# Redesigning a nanobody against a MerR family regulator

The target is a MerR family transcriptional regulator from Syntrophobacteraceae.

Target sequence, possibly a single domain: MIRLRRTSRLEAYLDVYDVAAETGVHPEFIRRLVRLGLLDPVEAREDERLLFEVSAVPLVRKIIRLRRDLGLNYAGIGVVLELMERIESLEAKIRELEGDLFE

Starting nanobody, numbered sequentially along the chain: QVQLVESGGGLVRTGGSLRLSCAASGSISSGFVVKWYRQAPGLQREWIATINFFGRVNYASSVEGRFTGSRENEETVYLYLNNLEPEDTAVYYCEVVDFATDESYWGQGTQVTVSS

Predicted complex (target, then binder):
């Protein structure tokens, strides 16, 4: 479920329960990922409200697969996620440089 | 046990800058995440930044673009506060979360006061 919040502009954010429902996990798993820094909210005020961008859903699904399918502990998951992000960044730079050569 | 001491707070005018540090009594290298919070008088504590063990930092929208976090070494993390406003006046805390035990360690806090 997408919720609009009262801040400076209308944005589509998910709360902990929305993310948990979309990913098939208990809300406490989402809270644990936030505690461990594997998932970051847009806004958090002393557990009163955790808000996430919609992109949190595919990220949580990826974390679940890494834990279940590869048996990684949370530190190993963190390493894989950082390396995957670095690879994506480098590939984007390569495409940019190749575009400069051909365009 | 990990014990944390925040420092670097003080009085600064609007538009000023400060560097906060969070120093640990033991190593806070791999396996730890460092988080920064602040609490203004009469308000609830607010999360402001998370520094992962690779040194990548995510920020709350309220401070993004003005604050910069970094990991200096295995014992020390910094938070640079730039372009400060009176609304940034608060006690700033660091928290270290241990992946292995799920335990949190907190400092006593350091006061930041921004005058107009």
């Amino acid at each position: 479920m997408i919720r609009l919040r009262r801040t400076s502009r209308l944005e589509a954010y998910l709360d902990v329960y929305d993310v948990a429902a979309e990913t098939g996990v208990h809300p406490e798993f989402i809270r644990r990922l936030v505690r461990l820094g594997l998932l970051d909210p847009v806004e958090a005020r002393e557990d009163e409200r955790l808000l996430f961008e919609v992109s949190a859903v595919p990220l949580v699904r990826k974390i679940i697969r890494l834990r279940r399918d590869l048996g990684l502990n949370y530190a190993g998951i963190g390493v894989v996620l950082e390396l995957m992000e670095r690879i994506e960044s480098l590939e984007a730079k390569i495409r940019e440089l190749e575009g400069d050569l051909f365009e | 046990q990990v014990q944390l001491v925040e420092s670097g707070g003080g009085l600064v005018r609007t538009g000023g800058s400060l560097r906060l540090s969070c120093a640990a009594s033991g190593s806070i290298s791999s396996g730890f995440v460092v988080k920064w919070y602040r609490q203004a008088p009469g308000l609830q504590r607010e999360w402001i930044a998370t520094i992962n063990f690779f040194g990548r930092v995510n920020y709350a929208s309220s401070v993004e673009g003005r604050f910069t976090g970094s990991r200096e070494n295995e014992e020390t993390v910094y938070l640079y506060l730039n372009n400060l406003e009176p609304e940034d006046t608060a006690v700033y805390y660091c928290e270290v979360v241990d992946f292995a035990t799920d335990e949190s360690y907190w400092g006593q806090g350091t006061q930041v006061t921004v005058s107009s």

Every structure and outcome here is a computed prediction rather than a laboratory measurement.

## Asn52Lys and Phe53Ile

With Asn52Lys and Phe53Ile in CDR2, predicted binding is much stronger. Asn52 hydrogen-bonds to target Glu82, whereas the longer lysine lies against that residue, forms a salt bridge with target Asp40 and hydrogen-bonds to the backbone of target Gly37. A positive charge plausibly suits this spot between two acids.

Ile53 keeps the phenylalanine's contact with target Val79, adding packing on Gly78 and a backbone hydrogen bond to Glu82. Either swap could drive the gain, and both carry forward in the incumbent, the best design so far.

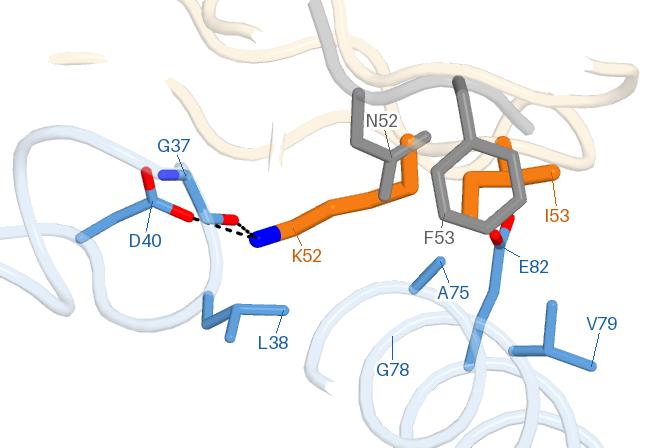
Asn52Lys and Phe53Ile near target Gly37, Asp40, Val79 and Glu82, with old side chains gray, new ones orange and target residues blue. Throughout, dashed lines are the polar contacts of just the one model drawn; some don't hold up in repeat predictions, and the text doesn't count them.

## Gly55Tyr and Asp98Tyr

Gly55Tyr and Asp98Tyr make predicted binding much weaker than the incumbent's. In CDR2, position 55 trades a backbone hydrogen bond to target Glu82 for packing on target Arg86, and binder Arg56 loses its backbone bond to Glu82 too. In CDR3, Asp98 only grazes target Leu36, and Tyr98 finds no steady partner. The shape of CDR2 may depend on glycine's flexibility, though the two swaps cannot be separated.

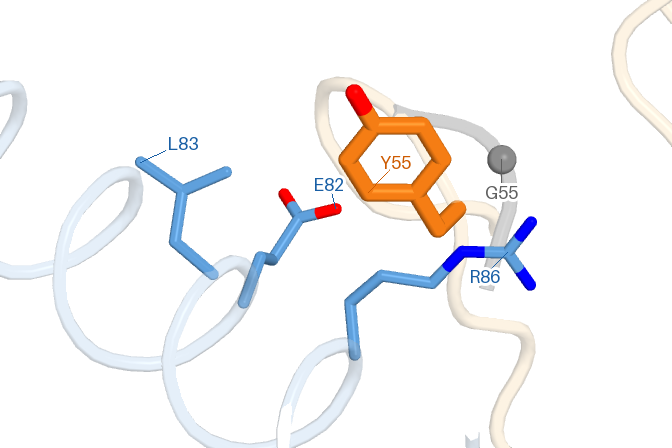
Gly55Tyr beside target Glu82, Leu83 and Arg86.

## Thr50Leu, Ile53Thr and Val97Tyr

Predicted binding weakens sharply with Thr50Leu, Ile53Thr and Val97Tyr. This design cannot be placed reliably on the target, so only the old contacts offer clues. Leucine lacks the hydroxyl that lets Thr50 hydrogen-bond to target Asp40, threonine offers less greasy surface to target Val79, and tyrosine may be too bulky where Val97 meets target Leu36.

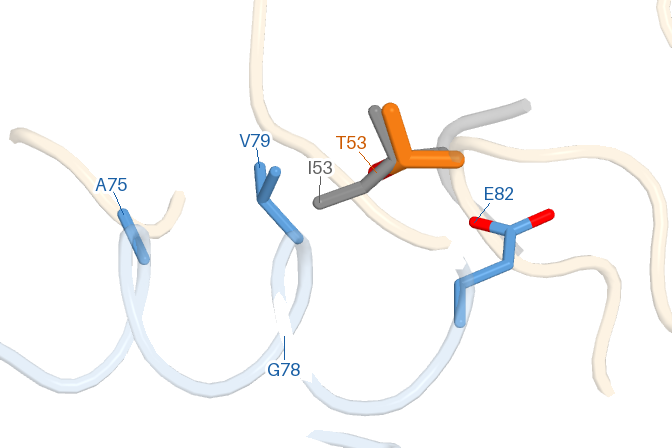
Ile53Thr, laid onto the earlier design's pose, near target Gly78, Val79 and Glu82.

## Lys35Tyr, Lys52Asn and Gly55His

Lys35Tyr, Lys52Asn and Gly55His give far weaker predicted binding, and the docking is uncertain. In the incumbent, Lys35 of CDR1 hydrogen-bonds to the backbone of target Val34 and Arg35, near a helix end where exposed carbonyls would welcome a positive charge. That charge is gone, as are the one facing target Asp40 and the flexible glycine beside target Glu82. Any of these losses could matter.

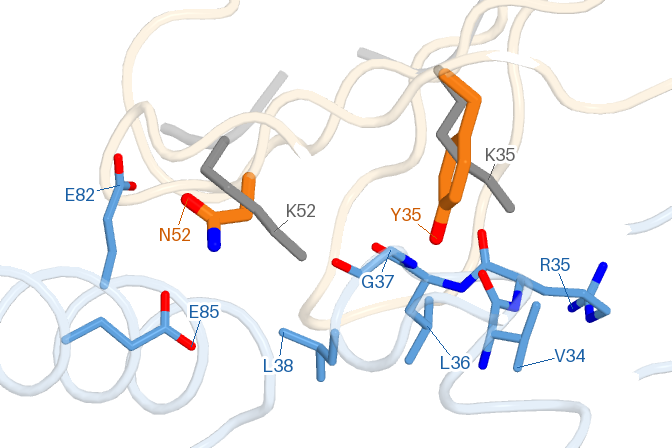
Lys52Asn and Lys35Tyr, overlaid on the earlier pose, with target Val34, Arg35, Gly37 and Glu82.

## Lys35Ala, Lys52His and Tyr59Met

For Lys35Ala, Lys52His and Tyr59Met, predicted binding is again much weaker, with no dependable model of the complex. Alanine cannot replace Lys35's hydrogen bonds, and histidine, shorter and mostly neutral, is an unlikely salt bridge partner for target Asp40. Tyr59 in CDR2 merely brushes target Val42, so the missing lysines are the likelier cause.

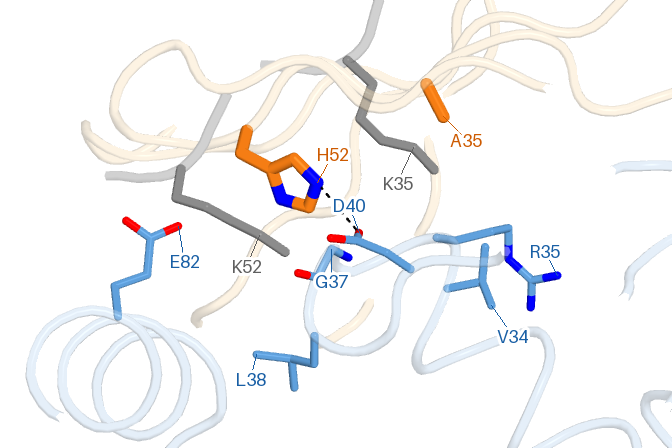
Lys52His and Lys35Ala near target Val34, Arg35, Asp40 and Glu82.

## Lys35Asn, Arg56Tyr and Val97Ile

Combining Lys35Asn, Arg56Tyr and Val97Ile leaves predicted binding far weaker and the nanobody's position unresolved. Asparagine may be too short to reach the target backbone as Lys35 does. Tyrosine cannot keep Arg56's salt bridge from CDR2 to target Glu85, and isoleucine adds bulk beside target Leu36.

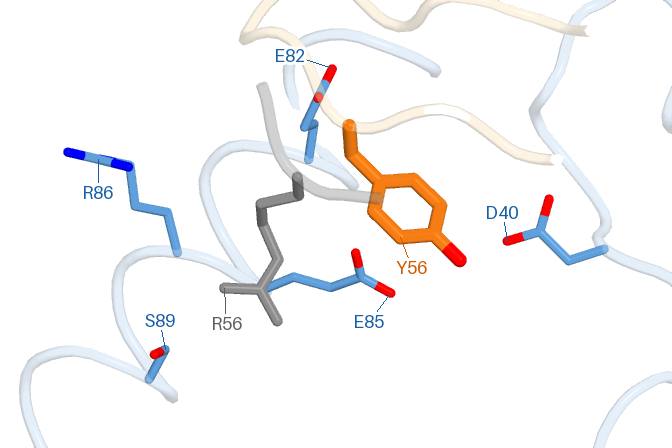
Arg56Tyr alongside target Glu82, Glu85 and Arg86.

## Thr50Pro, Lys52Gly and Asn58Asp

The design with Thr50Pro, Lys52Gly and Asn58Asp is predicted to bind much more weakly, and no trustworthy arrangement emerges. All three original CDR2 residues engage target Asp40. The swaps remove a hydroxyl and a positive charge, then put an acid where Asn58 makes a hydrogen bond, probably turning attraction into repulsion.

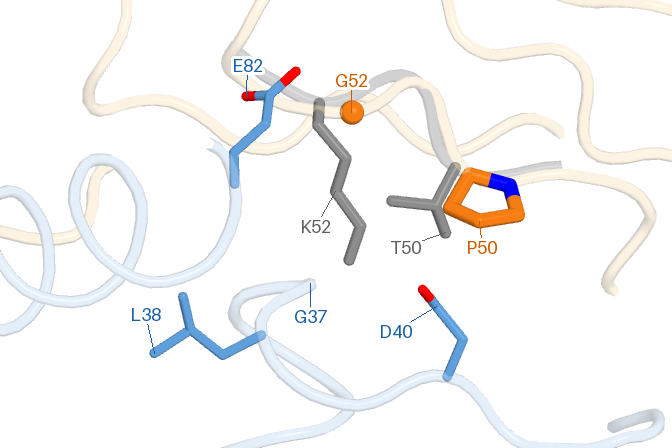
Lys52Gly and Thr50Pro, superimposed on the earlier pose, near target Gly37, Asp40 and Glu82.

## Val33Tyr, Lys52Gly and Phe99His

Val33Tyr, Lys52Gly and Phe99His weaken predicted binding greatly, leaving the new contacts unknown. Glycine gives up the salt bridge to target Asp40. Histidine brings polarity to CDR3 where Phe99 rests on a hydrophobic patch of target Leu36, Leu38, Tyr74 and Ala75. In CDR1, tyrosine may crowd target Leu36 and Gly37, which Val33 only skims.

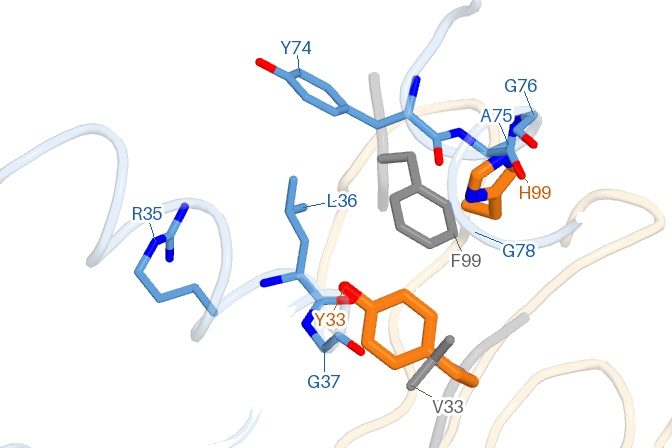
Phe99His and Val33Tyr, placed on the earlier pose, with target Leu36, Gly37, Tyr74 and Ala75.

## Val33Pro, Thr50Ser and Ser104Arg

Predicted binding is weaker with Val33Pro, Thr50Ser and Ser104Arg. Ser50 keeps the hydrogen bond to target Asp40 but, lacking threonine's methyl group, no longer packs against it. Pro33 touches the target as lightly as valine, and position 104 has no steady contact before or after. Binder Val97 also loses target Leu36, so looser packing may explain the decline.

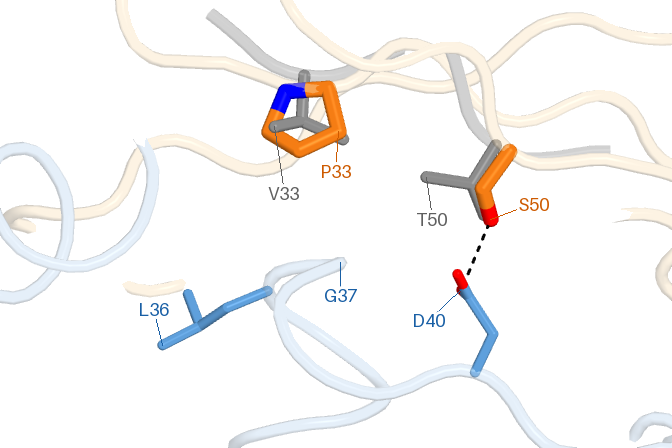
Thr50Ser and Val33Pro beside target Leu36, Gly37 and Asp40.

## Ile53Val, Phe54Asp and Asp98Ala

After Ile53Val, Phe54Asp and Asp98Ala, predicted binding is far weaker and the complex is too uncertain to read. Phe54 in CDR2 lies against target Val79, Glu82 and Leu83, so an aspartate there might be repelled by Glu82. Valine trims the side chain facing target Gly78 and Val79, while Asp98 has little contact to lose.

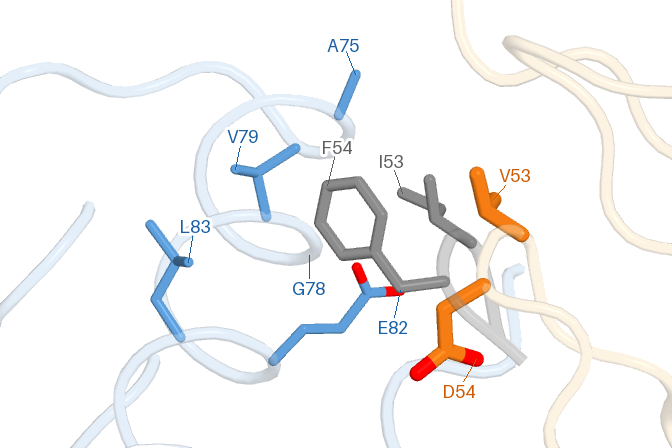
Phe54Asp and Ile53Val near target Gly78, Val79, Glu82 and Leu83.

## Lys52Arg, Asp98Asn and Phe99Tyr

Lys52Arg, Asp98Asn and Phe99Tyr produce much weaker predicted binding. Arg52 keeps lysine's bonds to target Gly37 and Asp40, exchanging packing on Glu82 for a salt bridge with Glu85. Asn98 and Tyr99 touch the same residues as their predecessors, while binder Thr50 stops packing against target Asp40. These small contact changes do not explain so large a drop.

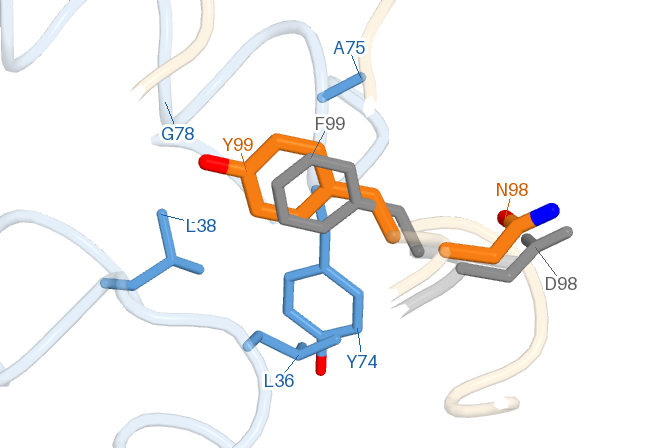
Phe99Tyr and Asp98Asn with target Leu36, Leu38, Tyr74 and Ala75.

## Gly31Leu, Phe99Leu and Ala100Glu

Gly31Leu, Phe99Leu and Ala100Glu make predicted binding stronger. Where Gly31 in CDR1 has no steady contact, leucine reaches target Ala75 and Val79. Leu99 retains target Leu36 and Ala75 but lets go of Leu38 and Tyr74, and Glu100 gains only a glancing touch on Ala75. The new hydrophobic contact at 31 is a plausible contributor, though it is not tested alone. All three swaps join the incumbent.

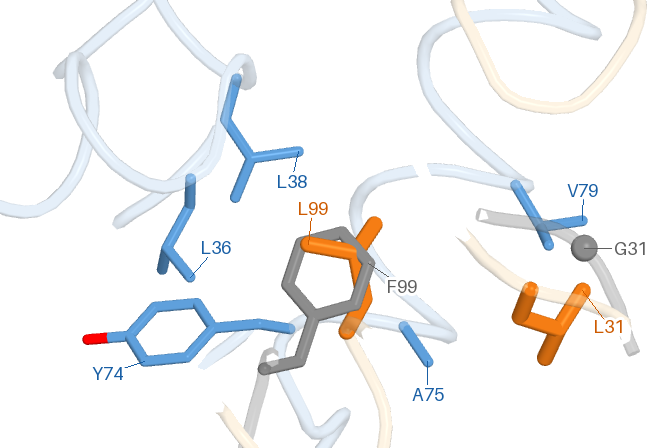
Phe99Leu and Gly31Leu near target Leu36, Tyr74, Ala75 and Val79.

## Thr50Asn, Arg56Tyr and Val97Tyr

Against the new incumbent, Thr50Asn, Arg56Tyr and Val97Tyr give far weaker predicted binding. Asn50 loses the hydrogen bond to target Asp40, and Tyr56 gains packing on target Arg86 but forfeits the salt bridge with Glu85. Tyr97 keeps target Leu36 and adds Arg35. The extra packing apparently fails to repay the lost polar bonds.

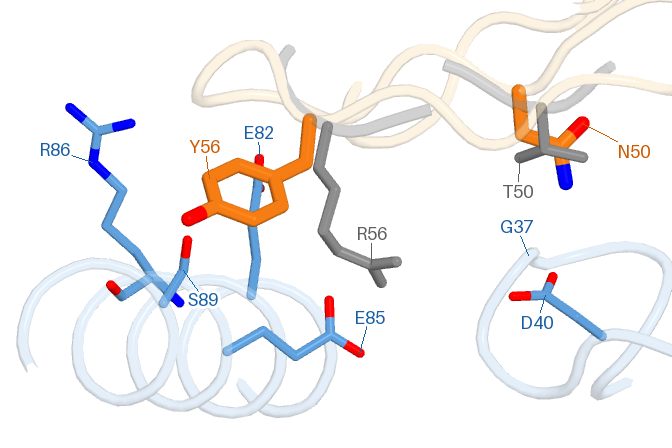
Arg56Tyr and Thr50Asn with target Asp40, Glu82, Glu85 and Arg86.

## Ile53Phe and Phe54Leu

With Ile53Phe and Phe54Leu, predicted binding is weaker. The restored Phe53 holds target Val79 but loses Gly78, while Leu54 holds target Glu82 and Leu83 but loses Val79. Binder Leu31 also slips off target Ala75. Together with the first design, this suggests that isoleucine fits position 53 better, although neither comparison isolates it.

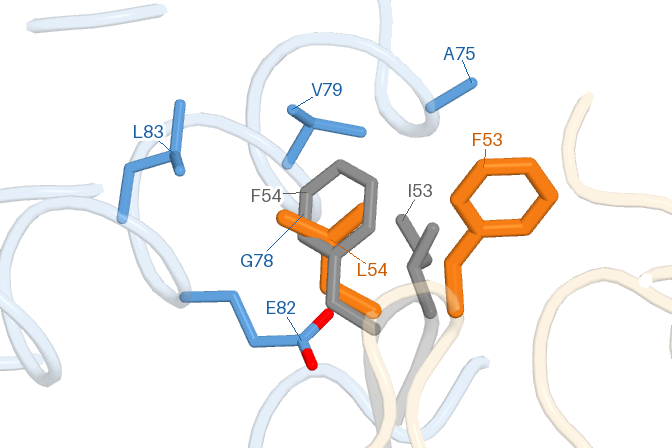
Phe54Leu and Ile53Phe beside target Gly78, Val79, Glu82 and Leu83.

## Phe54Gly, Tyr59Asn and Asp102Glu

Predicted binding is stronger with Phe54Gly, Tyr59Asn and Asp102Glu. In CDR3, Asp102 forms a salt bridge with target Arg35. Glutamate, one carbon longer, pairs with target Arg32 instead and also lies against Leu36 and Tyr74.

Gly54 gives up the ring's packing, Asn59 loses a faint contact with target Val42, and several CDR2 backbone bonds to target Glu82 disappear. Meanwhile, binder Arg56 gains a salt bridge with Glu82, and binder Leu99 reaches target Tyr74. These gains seem to outweigh the losses, and the three swaps enter the incumbent together.

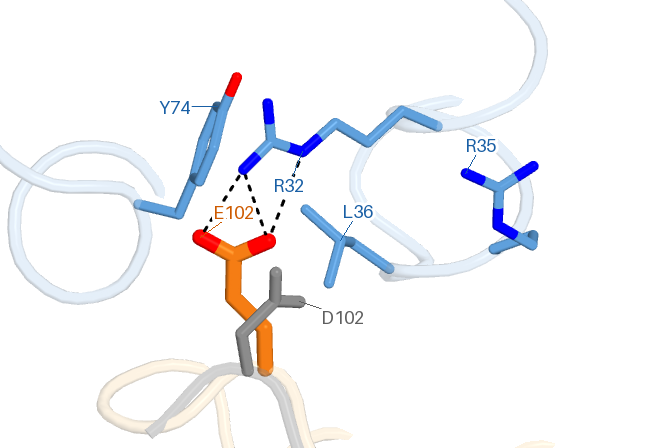
Asp102Glu among target Arg32, Arg35, Leu36 and Tyr74.

## Lys35Ser and Val97Leu

Lys35Ser and Val97Leu leave predicted binding much weaker. The short serine loses the hydrogen bonds to the backbone of target Val34 and Arg35, and binder Thr50 loses its bond to target Asp40. Leu97 meets target Leu36 as valine does, which points toward the missing lysine, though leucine's bulk could contribute.

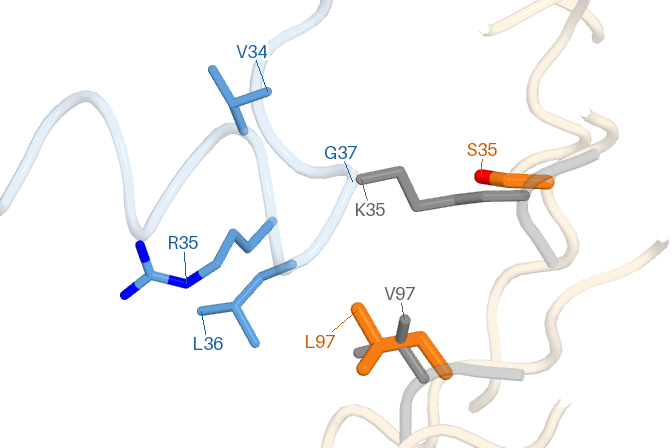
Val97Leu and Lys35Ser near target Val34, Arg35, Leu36 and Gly37.

## What this target wants from a binder

The best design combines Gly31Leu, Asn52Lys, Phe53Ile, Phe54Gly, Tyr59Asn, Phe99Leu, Ala100Glu and Asp102Glu, and its predicted binding is much stronger than the starting nanobody's.

Final sequence: QVQLVESGGGLVRTGGSLRLSCAASGSISSLFVVKWYRQAPGLQREWIATIKIGGRVNNASSVEGRFTGSRENEETVYLYLNNLEPEDTAVYYCEVVDLETEESYWGQGTQVTVSS

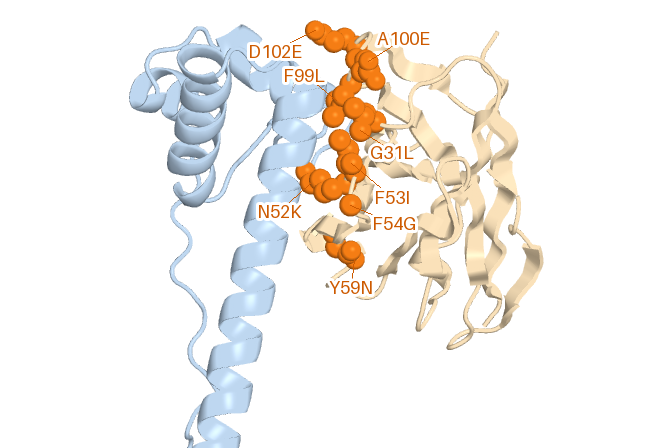
The whole final complex, with the target pale blue, the binder pale orange and side chains that differ from the start as orange spheres.

The predictions favor positive charges and hydrogen bond donors facing the target's acids and exposed backbone. Binder Lys52, Thr50 and Asn58 surround target Asp40, binder Arg56 meets target Glu82 and Glu85, and binder Lys35 bonds to the backbone of target Val34 and Arg35. The nanobody's framework helps too, with Trp47 and Ser61 holding the target loop from Asp40 to Ala44.

On the hydrophobic surface, the predictions favor medium-sized aliphatic side chains: binder Leu31 on target Ala75, Ile53 on target Gly78 and Val79, and Val97 and Leu99 on target Leu36. At its edge, binder Glu102 combines packing with a salt bridge to target Arg32. Position 54 can do without a ring.

Because swaps always come in groups, lessons about single positions remain inferences. Still, every design that replaces binder Lys35, Thr50, Lys52, Gly55 or Arg56, enlarges Val97, or puts an acid at 54 or 58 has weaker predicted binding, making these the changes to avoid.